# Mutating a nanobody against a bacterial L-rhamnose 1-epimerase

The starting design was a 119-residue nanobody modelled against a bacterial L-rhamnose 1-epimerase. Every structure and every effect on binding described here was computed, not measured. Residues are numbered sequentially along each chain, not by an antibody scheme.

Target sequence: MERFAWKATVKEGKLEEYKYRHANIWPEMKQVLKEAGISNYTIWNVGNELFGYFECEKGVAYAEKYQAESPVVDKWNEYMKDVMVMEMDPKTGAQPKMQQVFFLP

Starting nanobody: QVQLQESGGGLVQSGGSLRLSCAASRNISIFRTMGWYRQAPGNQRELVASIKKDGDTNYVDSVKGRFTISRDIAENTVYLQMNSLNPEDTAVYYCKGLIGRIHGSVPYWGKGTQVTVSS

Folding the sequences together gives this model.
């Protein structure tokens, strides 16, 4: 069991649309999450800041590979691009990695 | 994780040709989009050409008819064939790839390769 967290930003004025699209998440996206071994997936906001957390039953590397190979994820990324942006490290241009600082089993 | 490495840059006379290569450490079929960007001194990095998973290509107007983006999935390599080069094409050229994630697409960049076109 591995854990993954992410941070992103909702575009100005798009928070309710972001919530709506997740409330009406595509059945095929639900299947992608299941097949990728993703569970206990929650997304939280404060203002336009988004925070996500999920657990990877098959490990993060497996989940990342499954996502990268999925045409459904590609369609979802295109669909969601008008409501959110992924935060990038301005120095490296890469996605900042969130680090786990505490765990209580 | 994913590494992109450009090669094929150099010095060429105006009117000449170069072919840039971008070798990936992973199967390039996983990228939603791969592309070439360039940056001249004092300018912002700009899109030159891109290619999607389905093979669709896109070009900035200034290179249409002169540059061709292509890929060889078996070699894990994306190419930029640059013909009829002029001094305005002088820049560092960067390879970029986008990989899909459930929480948004993730970009990967190469380190760049210098192209210099002399008059």
């Amino acid at each position: 069991m591995e854990r993954f967290a992410w941070k992103a930003t909702v575009k100005e004025g798009k928070l309710e649309e972001y919530k709506y699209r997740h409330a009406n998440i595509w059945p095929e996206m639900k299947q992608v999450l299941k097949e990728a071994g993703i569970s206990n997936y929650t997304i939280w906001n404060v203002g336009n800041e988004l925070f996500g957390y999920f657990e990877c039953e098959k490990g993060v590397a497996y989940a990342e590979k499954y996502q990268a190979e999925s045409p459904v994820v590609d369609k979802w990324n295109e669909y969601m691009k008008d409501v959110m942006v992924m935060e990038m490290d301005p120095k490296t241009g890469a996605q900042p990695k969130m680090q786990q600082v505490f765990f209580l089993p | 994780q994913v590494q992109l490495q450009e090669s094929g840059g150099g010095l060429v006379q105006s009117g000449g040709s170069l072919r840039l290569s971008c070798a990936a450490s992973r199967n390039i079929s996983i990228f939603r989009t791969m592309g070439w960007y360039r940056q001249a001194p004092g300018n912002q990095r700009e899109l030159v050409a891109s290619i999607k998973k389905d093979g669709d290509t896109n070009y900035v107007d200034s290179v249409k008819g002169r540059f061709t983006i292509s890929r060889d999935i078996a070699e894990n390599t994306v190419y930029l064939q640059m013909n009829s080069l002029n001094p305005e094409d002088t820049a560092v050229y960067y390879c970029k790839g986008l990989i899909g994630r459930i929480h948004g697409s993730v970009p990967y960049w190469g380190k760049g390769t210098q192209v210099t076109v002399s008059s």

The nanobody made most of its contacts through CDR3. Its I102 sat among the target's M29, L33, Y41, F54 and Q67, while its H103 lay against the target's F4, W6 and M86. From CDR1 and CDR2, R32 and K53 formed salt bridges with the target's helical residues E78 and D74, respectively.

Each design was made from, and compared with, the best one so far, called the reference. Mutated positions always belong to the nanobody.

## Design 1: R101->W/S105->A

In CDR3, R101 packed on the target's E64, and both its backbone and S105 hydrogen-bonded to the target's N77. Computed binding went down with the double mutation, and no reliable pose emerged. Losing a positive charge near a glutamate or losing the serine hydroxyl could have been responsible, but the two were not separated.

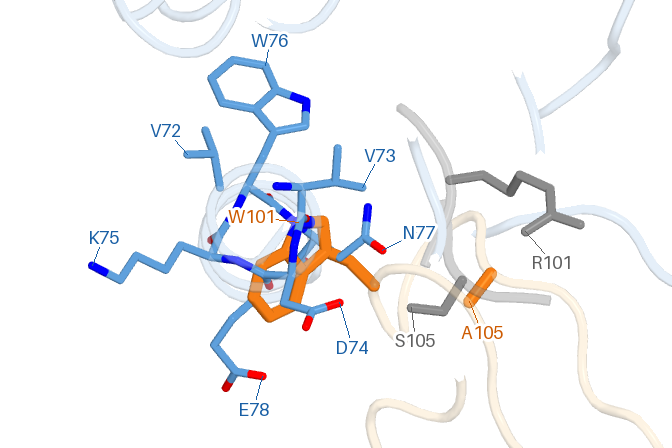
R101->W/S105->A laid onto the earlier pose near target D74, W76 and N77, with old side chains in gray, new ones in orange and target residues in blue. These views use one predicted model apiece and draw its polar contacts as dashes; the text follows the consensus of the predictions, so the two can differ.

## Design 2: H103->Y

H103, in CDR3, rested on the target's F4, W6 and M86. The tyrosine version outperformed the start in silico and became the reference. Y103 touched the same residues, so its larger ring probably just fitted this aromatic and methionine surface better.

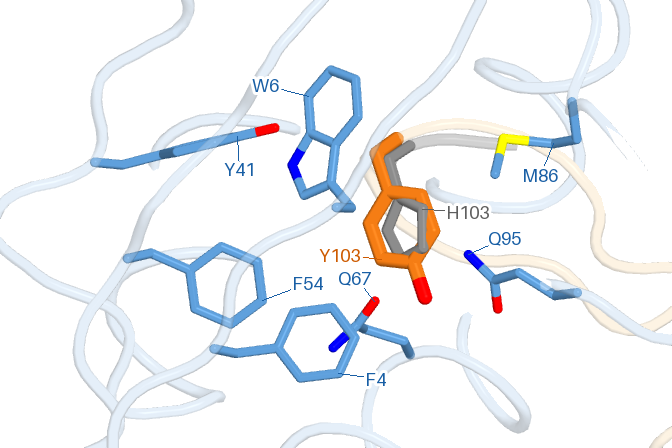
H103->Y beside target F4, W6 and M86.

## Design 3: Y103->R

Arginine replaced the new tyrosine, which lay against the target's F4, W6 and M86. The result was a far poorer predicted binder that could not be placed with confidence. A flexible, charged side chain was presumably a bad match for this largely nonpolar patch.

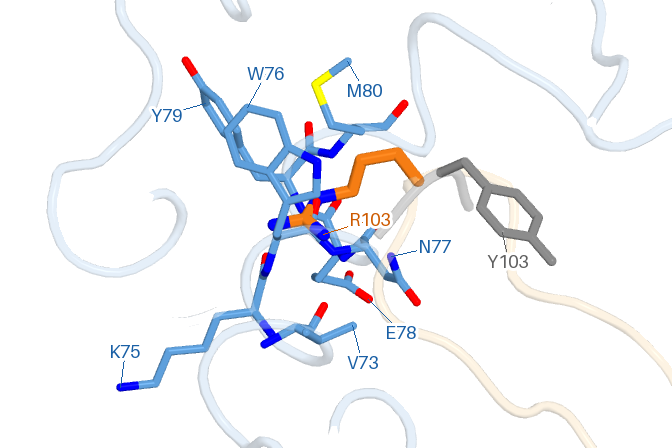
Y103->R laid onto the earlier pose, with target W76, N77 and E78.

## Design 4: G104->Y

G104, in CDR3, only grazed the target's N77, M84 and M86. With tyrosine here, computed binding fell sharply and the pose became uncertain. Light contact need not mean spare room: glycine may have allowed a close approach or a backbone bend that tyrosine could not.

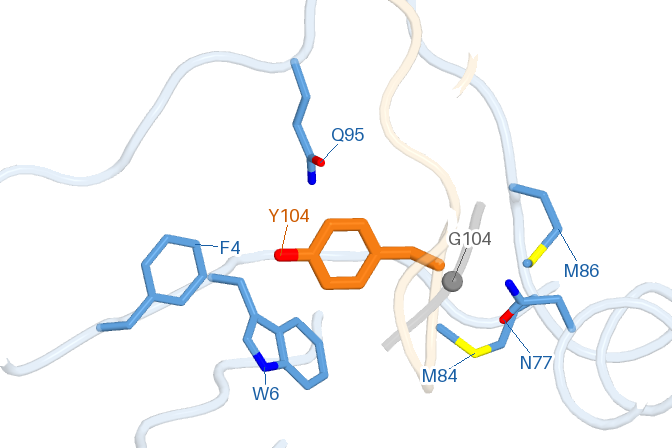
G104->Y near target N77, M84 and M86.

## Design 5: V106->N

Further along CDR3, V106 packed against the target's Q95. Asparagine underperformed badly in silico, leaving no trustworthy pose. Although it is similar in size to valine, its polar amide was probably a poor substitute for nonpolar packing.

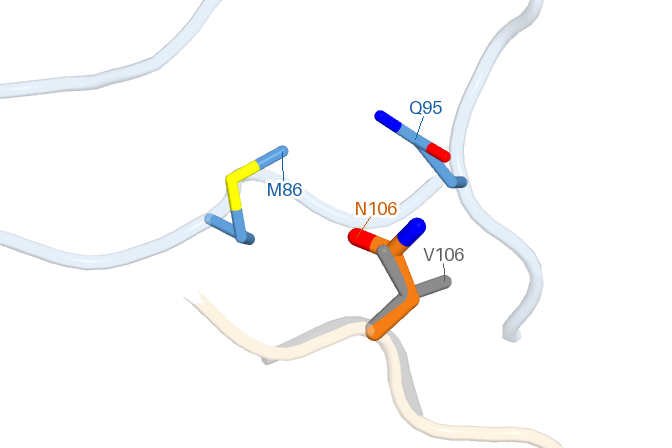
V106->N laid onto the earlier pose, near target M86 and Q95.

## Design 6: Y103->G

This mutation removed the side chain that covered the target's F4, W6 and M86. Computed binding dropped steeply, and the model settled on no clear placement. Glycine offered nothing to pack with and may also have loosened the loop.

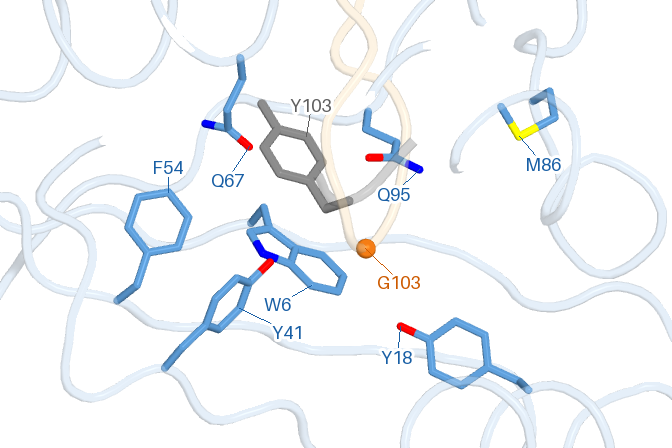
Y103->G with target W6, Y41, F54 and M86.

## Design 7: S105->I/V106->F

S105 hydrogen-bonded to the target's N77, and V106 touched the target's Q95. Together the mutations gave a better predicted binder, which took over as the reference.

I105 packed on the target's N77 and M86 and made backbone-to-backbone hydrogen bonds with its M86 and M88. F106 reached the target's M88 and A94 as well as Q95. The nanobody's K96 gained a salt bridge to target E87, and its P107 packed on that same glutamate. Meanwhile, its R32 stopped packing on target N77, and its Y103 on target M86.

The larger nonpolar side chains seem to have settled CDR3 along the target's methionine-rich loop, though neither mutation can be credited alone.

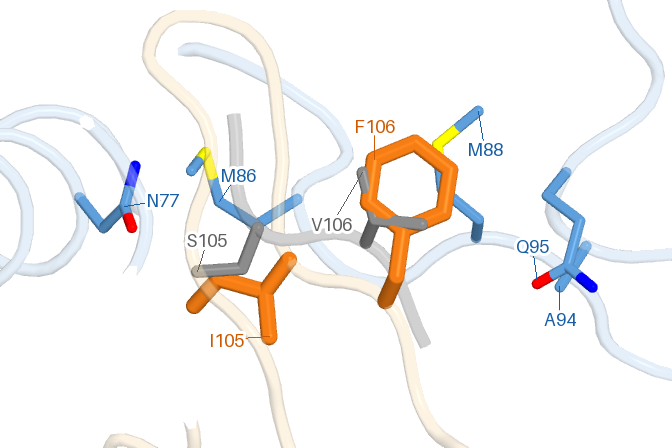
S105->I/V106->F with target N77, M86, M88, A94 and Q95.

## Design 8: G104->H

In the new reference, G104 still brushed the target's N77 and M86. Histidine made a much poorer predicted binder, with no dependable pose. As with tyrosine, a ring may have crowded the loop or disturbed its shape.

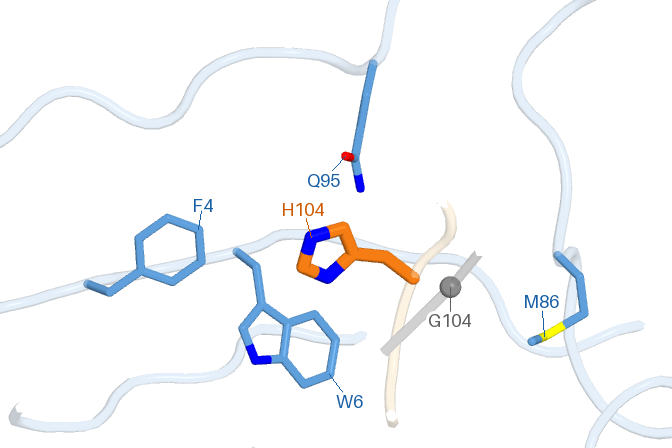
G104->H near target F4, W6 and M86.

## Design 9: S29->H

S29, in CDR1, made only glancing contact with the target's E69. Computed binding was essentially unchanged by histidine, and the reference stayed. H29 did pack on that glutamate and hydrogen-bond to it, but such a bond may be worth little if it merely replaces bonds to water.

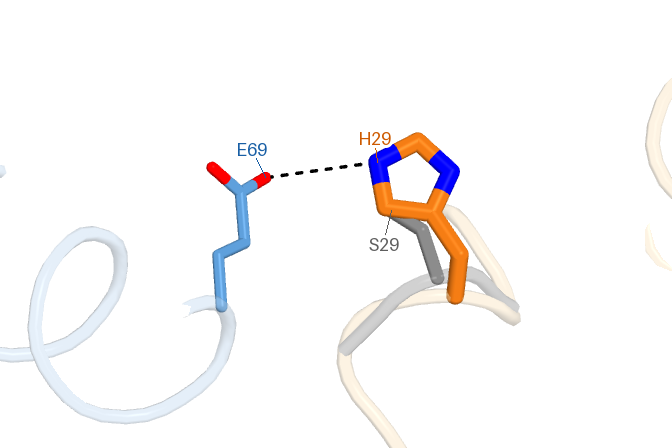
S29->H beside target E69.

## Design 10: I105->N

I105 packed on the target's N77 and M86, with its backbone bonded to the target's M86 and M88. The asparagine design underperformed the reference in silico. N105 hydrogen-bonded to target N77, as serine had, but the packing and backbone bonds disappeared. This suggests that isoleucine helped hold the two backbones together.

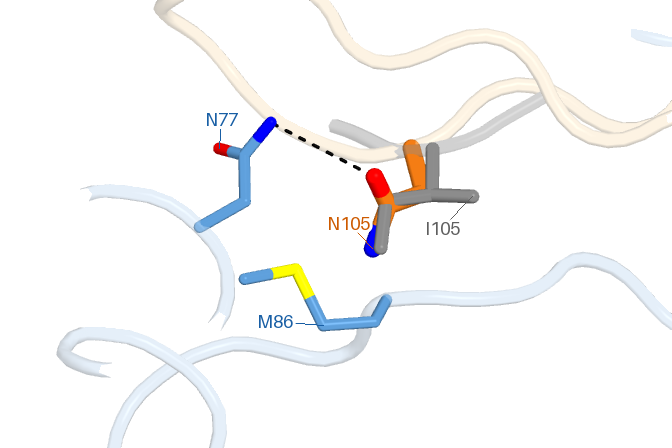
I105->N next to target N77 and M86.

## Design 11: I30->F/Y103->L

I30, in CDR1, rested on the target's A68, and Y103 on the target's F4 and W6. Computed binding went down a long way, and no convincing pose remained. Given the earlier results at 103, losing that ring was a plausible cause, but a contribution from F30 could not be excluded.

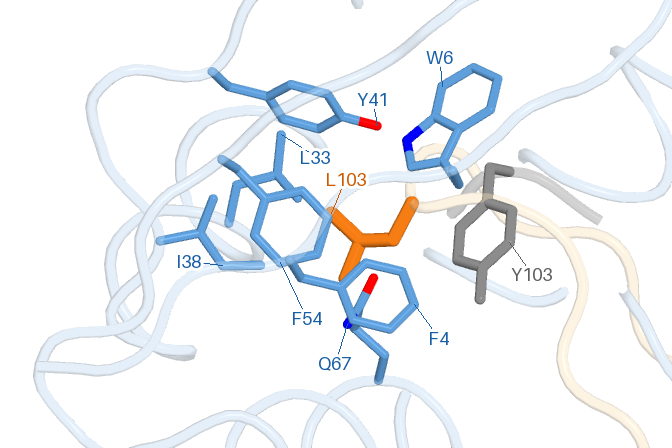
Y103->L with target F4, W6, Y41 and F54.

## Design 12: G100->N

G100, in CDR3, skimmed the target's Q67, A68, V73 and N77. Asparagine here gave a far poorer predicted binder. N100 packed on the target's D74 and hydrogen-bonded to it, so its own contacts did not explain the loss. The loop may have needed glycine's small size or backbone freedom.

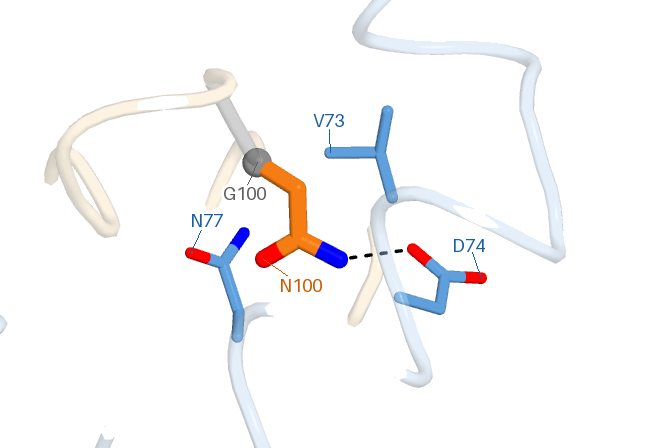
G100->N near target V73, D74 and N77.

## Design 13: G104->L

Leucine was placed at G104, which lightly contacted the target's N77 and M86. This design fell far short of the reference in silico and had no well-defined pose. An aliphatic side chain had now fared like the rings, pointing to bulk or backbone geometry as the likely problem.

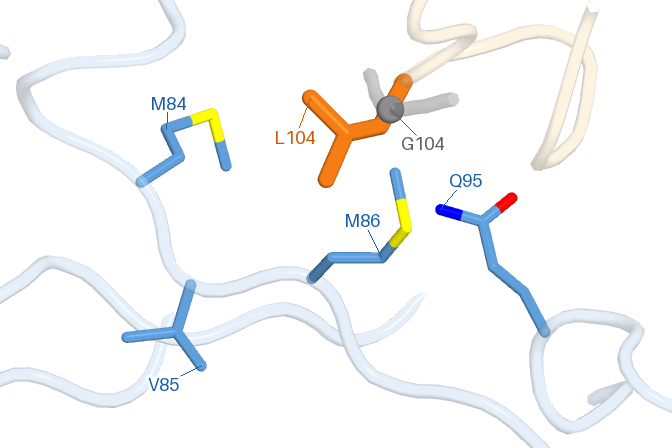
G104->L near target M84, V85 and M86.

## Design 14: G100->R

Arginine went in at G100, just within reach of the target's Q67, A68, V73 and N77. Computed binding declined severely.

R100 formed a salt bridge with target D74, the nanobody's R26 formed one with target E64, and the I102 backbone bonded to target W76. However, the nanobody's K53 lost its bridge to that same D74, and its I105 lost the backbone bond to target M88. Both replacements for G100 engaged this aspartate and fared badly, suggesting that a side chain here disturbed the existing fit.

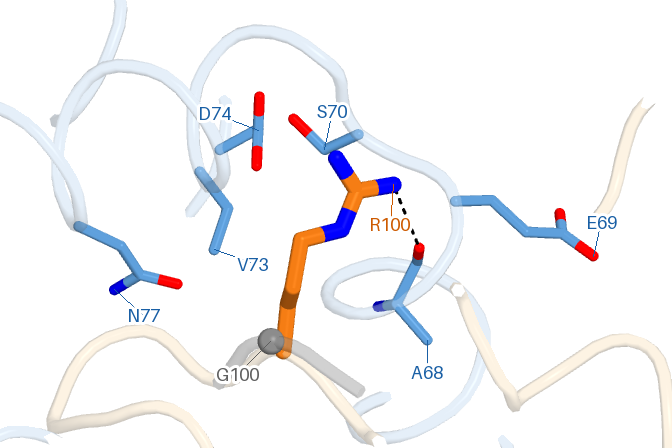
G100->R with target A68, V73, D74 and N77.

## Design 15: I28->L

I28, in CDR1, had no persistent contact with the target. Computed binding went up with leucine, and this design became the reference. L28 made no lasting contact either, but the neighboring S29 now packed on the target's E69. A subtle change in the shape of CDR1 is a possible explanation.

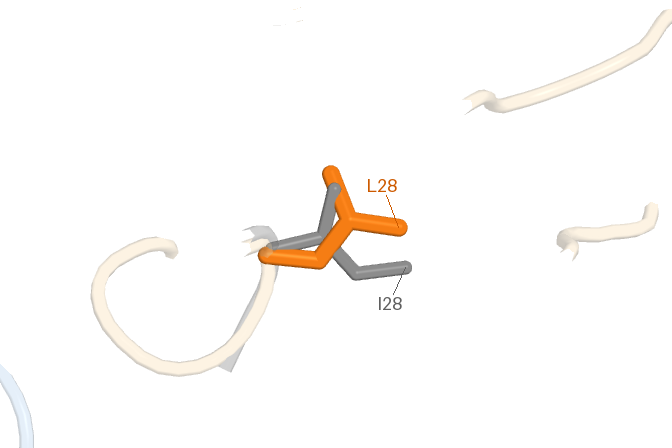
I28->L, with no target residue close enough to be drawn.

## Design 16: K53->R

K53, in CDR2, hydrogen-bonded to the backbone of the target's A68 and formed a salt bridge with its D74. Arginine yielded a better predicted binder and was carried forward. R53 kept both interactions and added packing on target E69. Its broad guanidinium group probably spanned this acidic patch more fully than lysine's amine had.

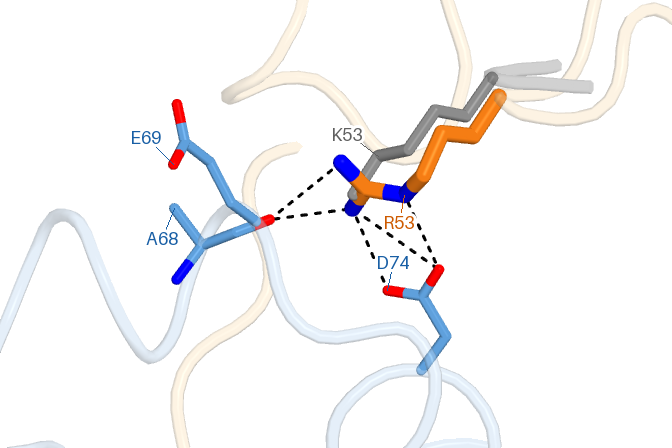
K53->R with target A68, E69 and D74.

## Design 17: Y103->Q

Here glutamine replaced the tyrosine lying on the target's F4 and W6. The design underperformed in silico.

Q103 packed on target W6 and M86 but not F4. Elsewhere, the nanobody's I102 traded packing on target Q67 for contacts with W76, and its F106 reached target M86. Its R53 no longer packed on target E69, and its K96 lost the bridge to target E87. An amide apparently could not stand in for the ring across both aromatic residues.

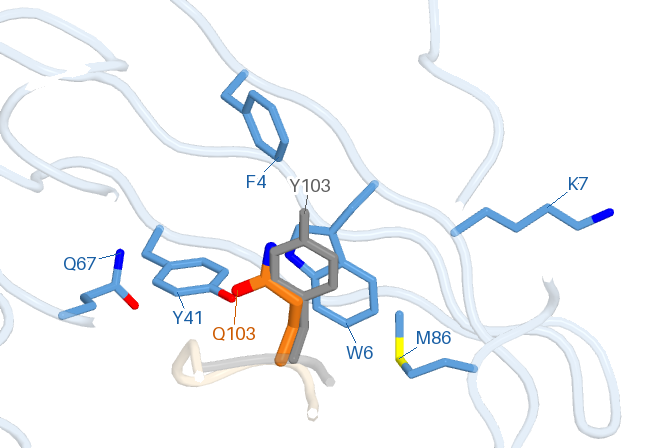
Q103 in the Y103->Q design, near target F4, W6 and M86.

## Design 18: I30->Y

I30 lay against the target's A68. With tyrosine, the design performed about as well as the reference in silico and was not adopted. Y30 kept that contact and also reached the target's K65. Its tolerance of a ring made Y103->L the likelier cause of the loss in design 11, without proving it.

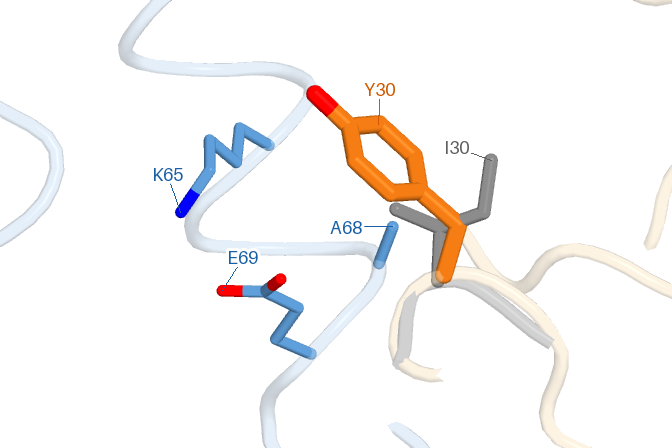
I30->Y beside target K65, A68 and E69.

## Design 19: I102->A/Y103->N

I102 nestled among the target's M29, L33, Y41, F54 and Q67, with a backbone bond to the last, while Y103 covered the target's F4 and W6. The double mutant was a poorer predicted binder.

A102 made only backbone bonds, to target Q67 and W76, and N103 packed on target W6 alone. The nanobody's F106 gained contact with target M86, but its R32 and R53 stopped packing on target D74 and E69, and its K96 lost the bridge to target E87. Reduced nonpolar packing was the likely cause, although each mutation's share was unknown.

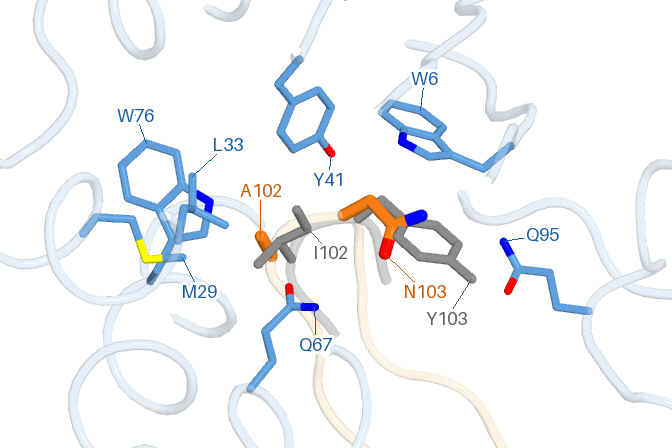
I102->A/Y103->N with target W6, M29, L33, Y41 and Q67.

## The resulting nanobody

Design 16 was the best overall, carrying I28->L/K53->R/H103->Y/S105->I/V106->F. It was a far better predicted binder than the start, with a confidently modelled interface.

Final nanobody: QVQLQESGGGLVQSGGSLRLSCAASRNLSIFRTMGWYRQAPGNQRELVASIKRDGDTNYVDSVKGRFTISRDIAENTVYLQMNSLNPEDTAVYYCKGLIGRIYGIFPYWGKGTQVTVSS

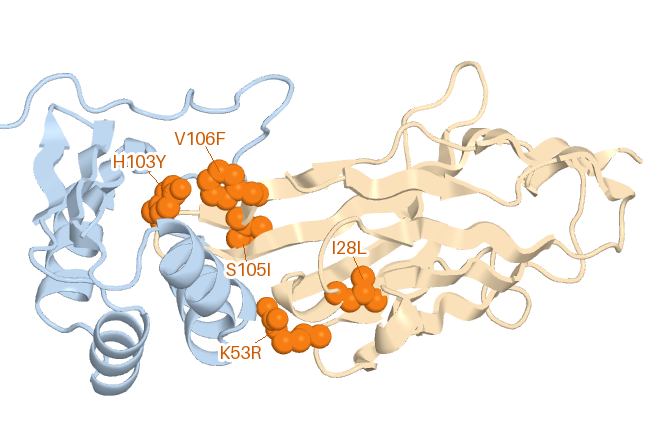
The whole final complex, with the target in pale blue, the nanobody in pale orange and the side chains that differ from the start as orange spheres.

## What this target wants from a binder

The predictions favor a nonpolar CDR3 core. Isoleucine at 102 occupied the pocket around the target's M29, L33, Y41 and F54, although it was never mutated alone. At 103, tyrosine suited the target's F4 and W6 best among the residues tried. I105 and F106, as a pair, lay along the target's M86 to M88 loop, combining packing with backbone hydrogen bonds.

Around that core, the models favor positive side chains facing the target's acids: R32 with E78, R53 with D74, K96 with E87 and R101 with E64. Of these, only arginine at 53 was supported by a single mutation. In CDR1, leucine was preferred at 28, apparently indirectly, while 29 and 30 accepted larger residues without a predicted gain.

The predictions argue against replacing the nanobody's G100 or G104, giving up the ring at 103, or putting a polar residue such as asparagine at 105 or 106. A new hydrogen bond or salt bridge did not by itself raise computed binding, and was no reason to disturb the fit of CDR3.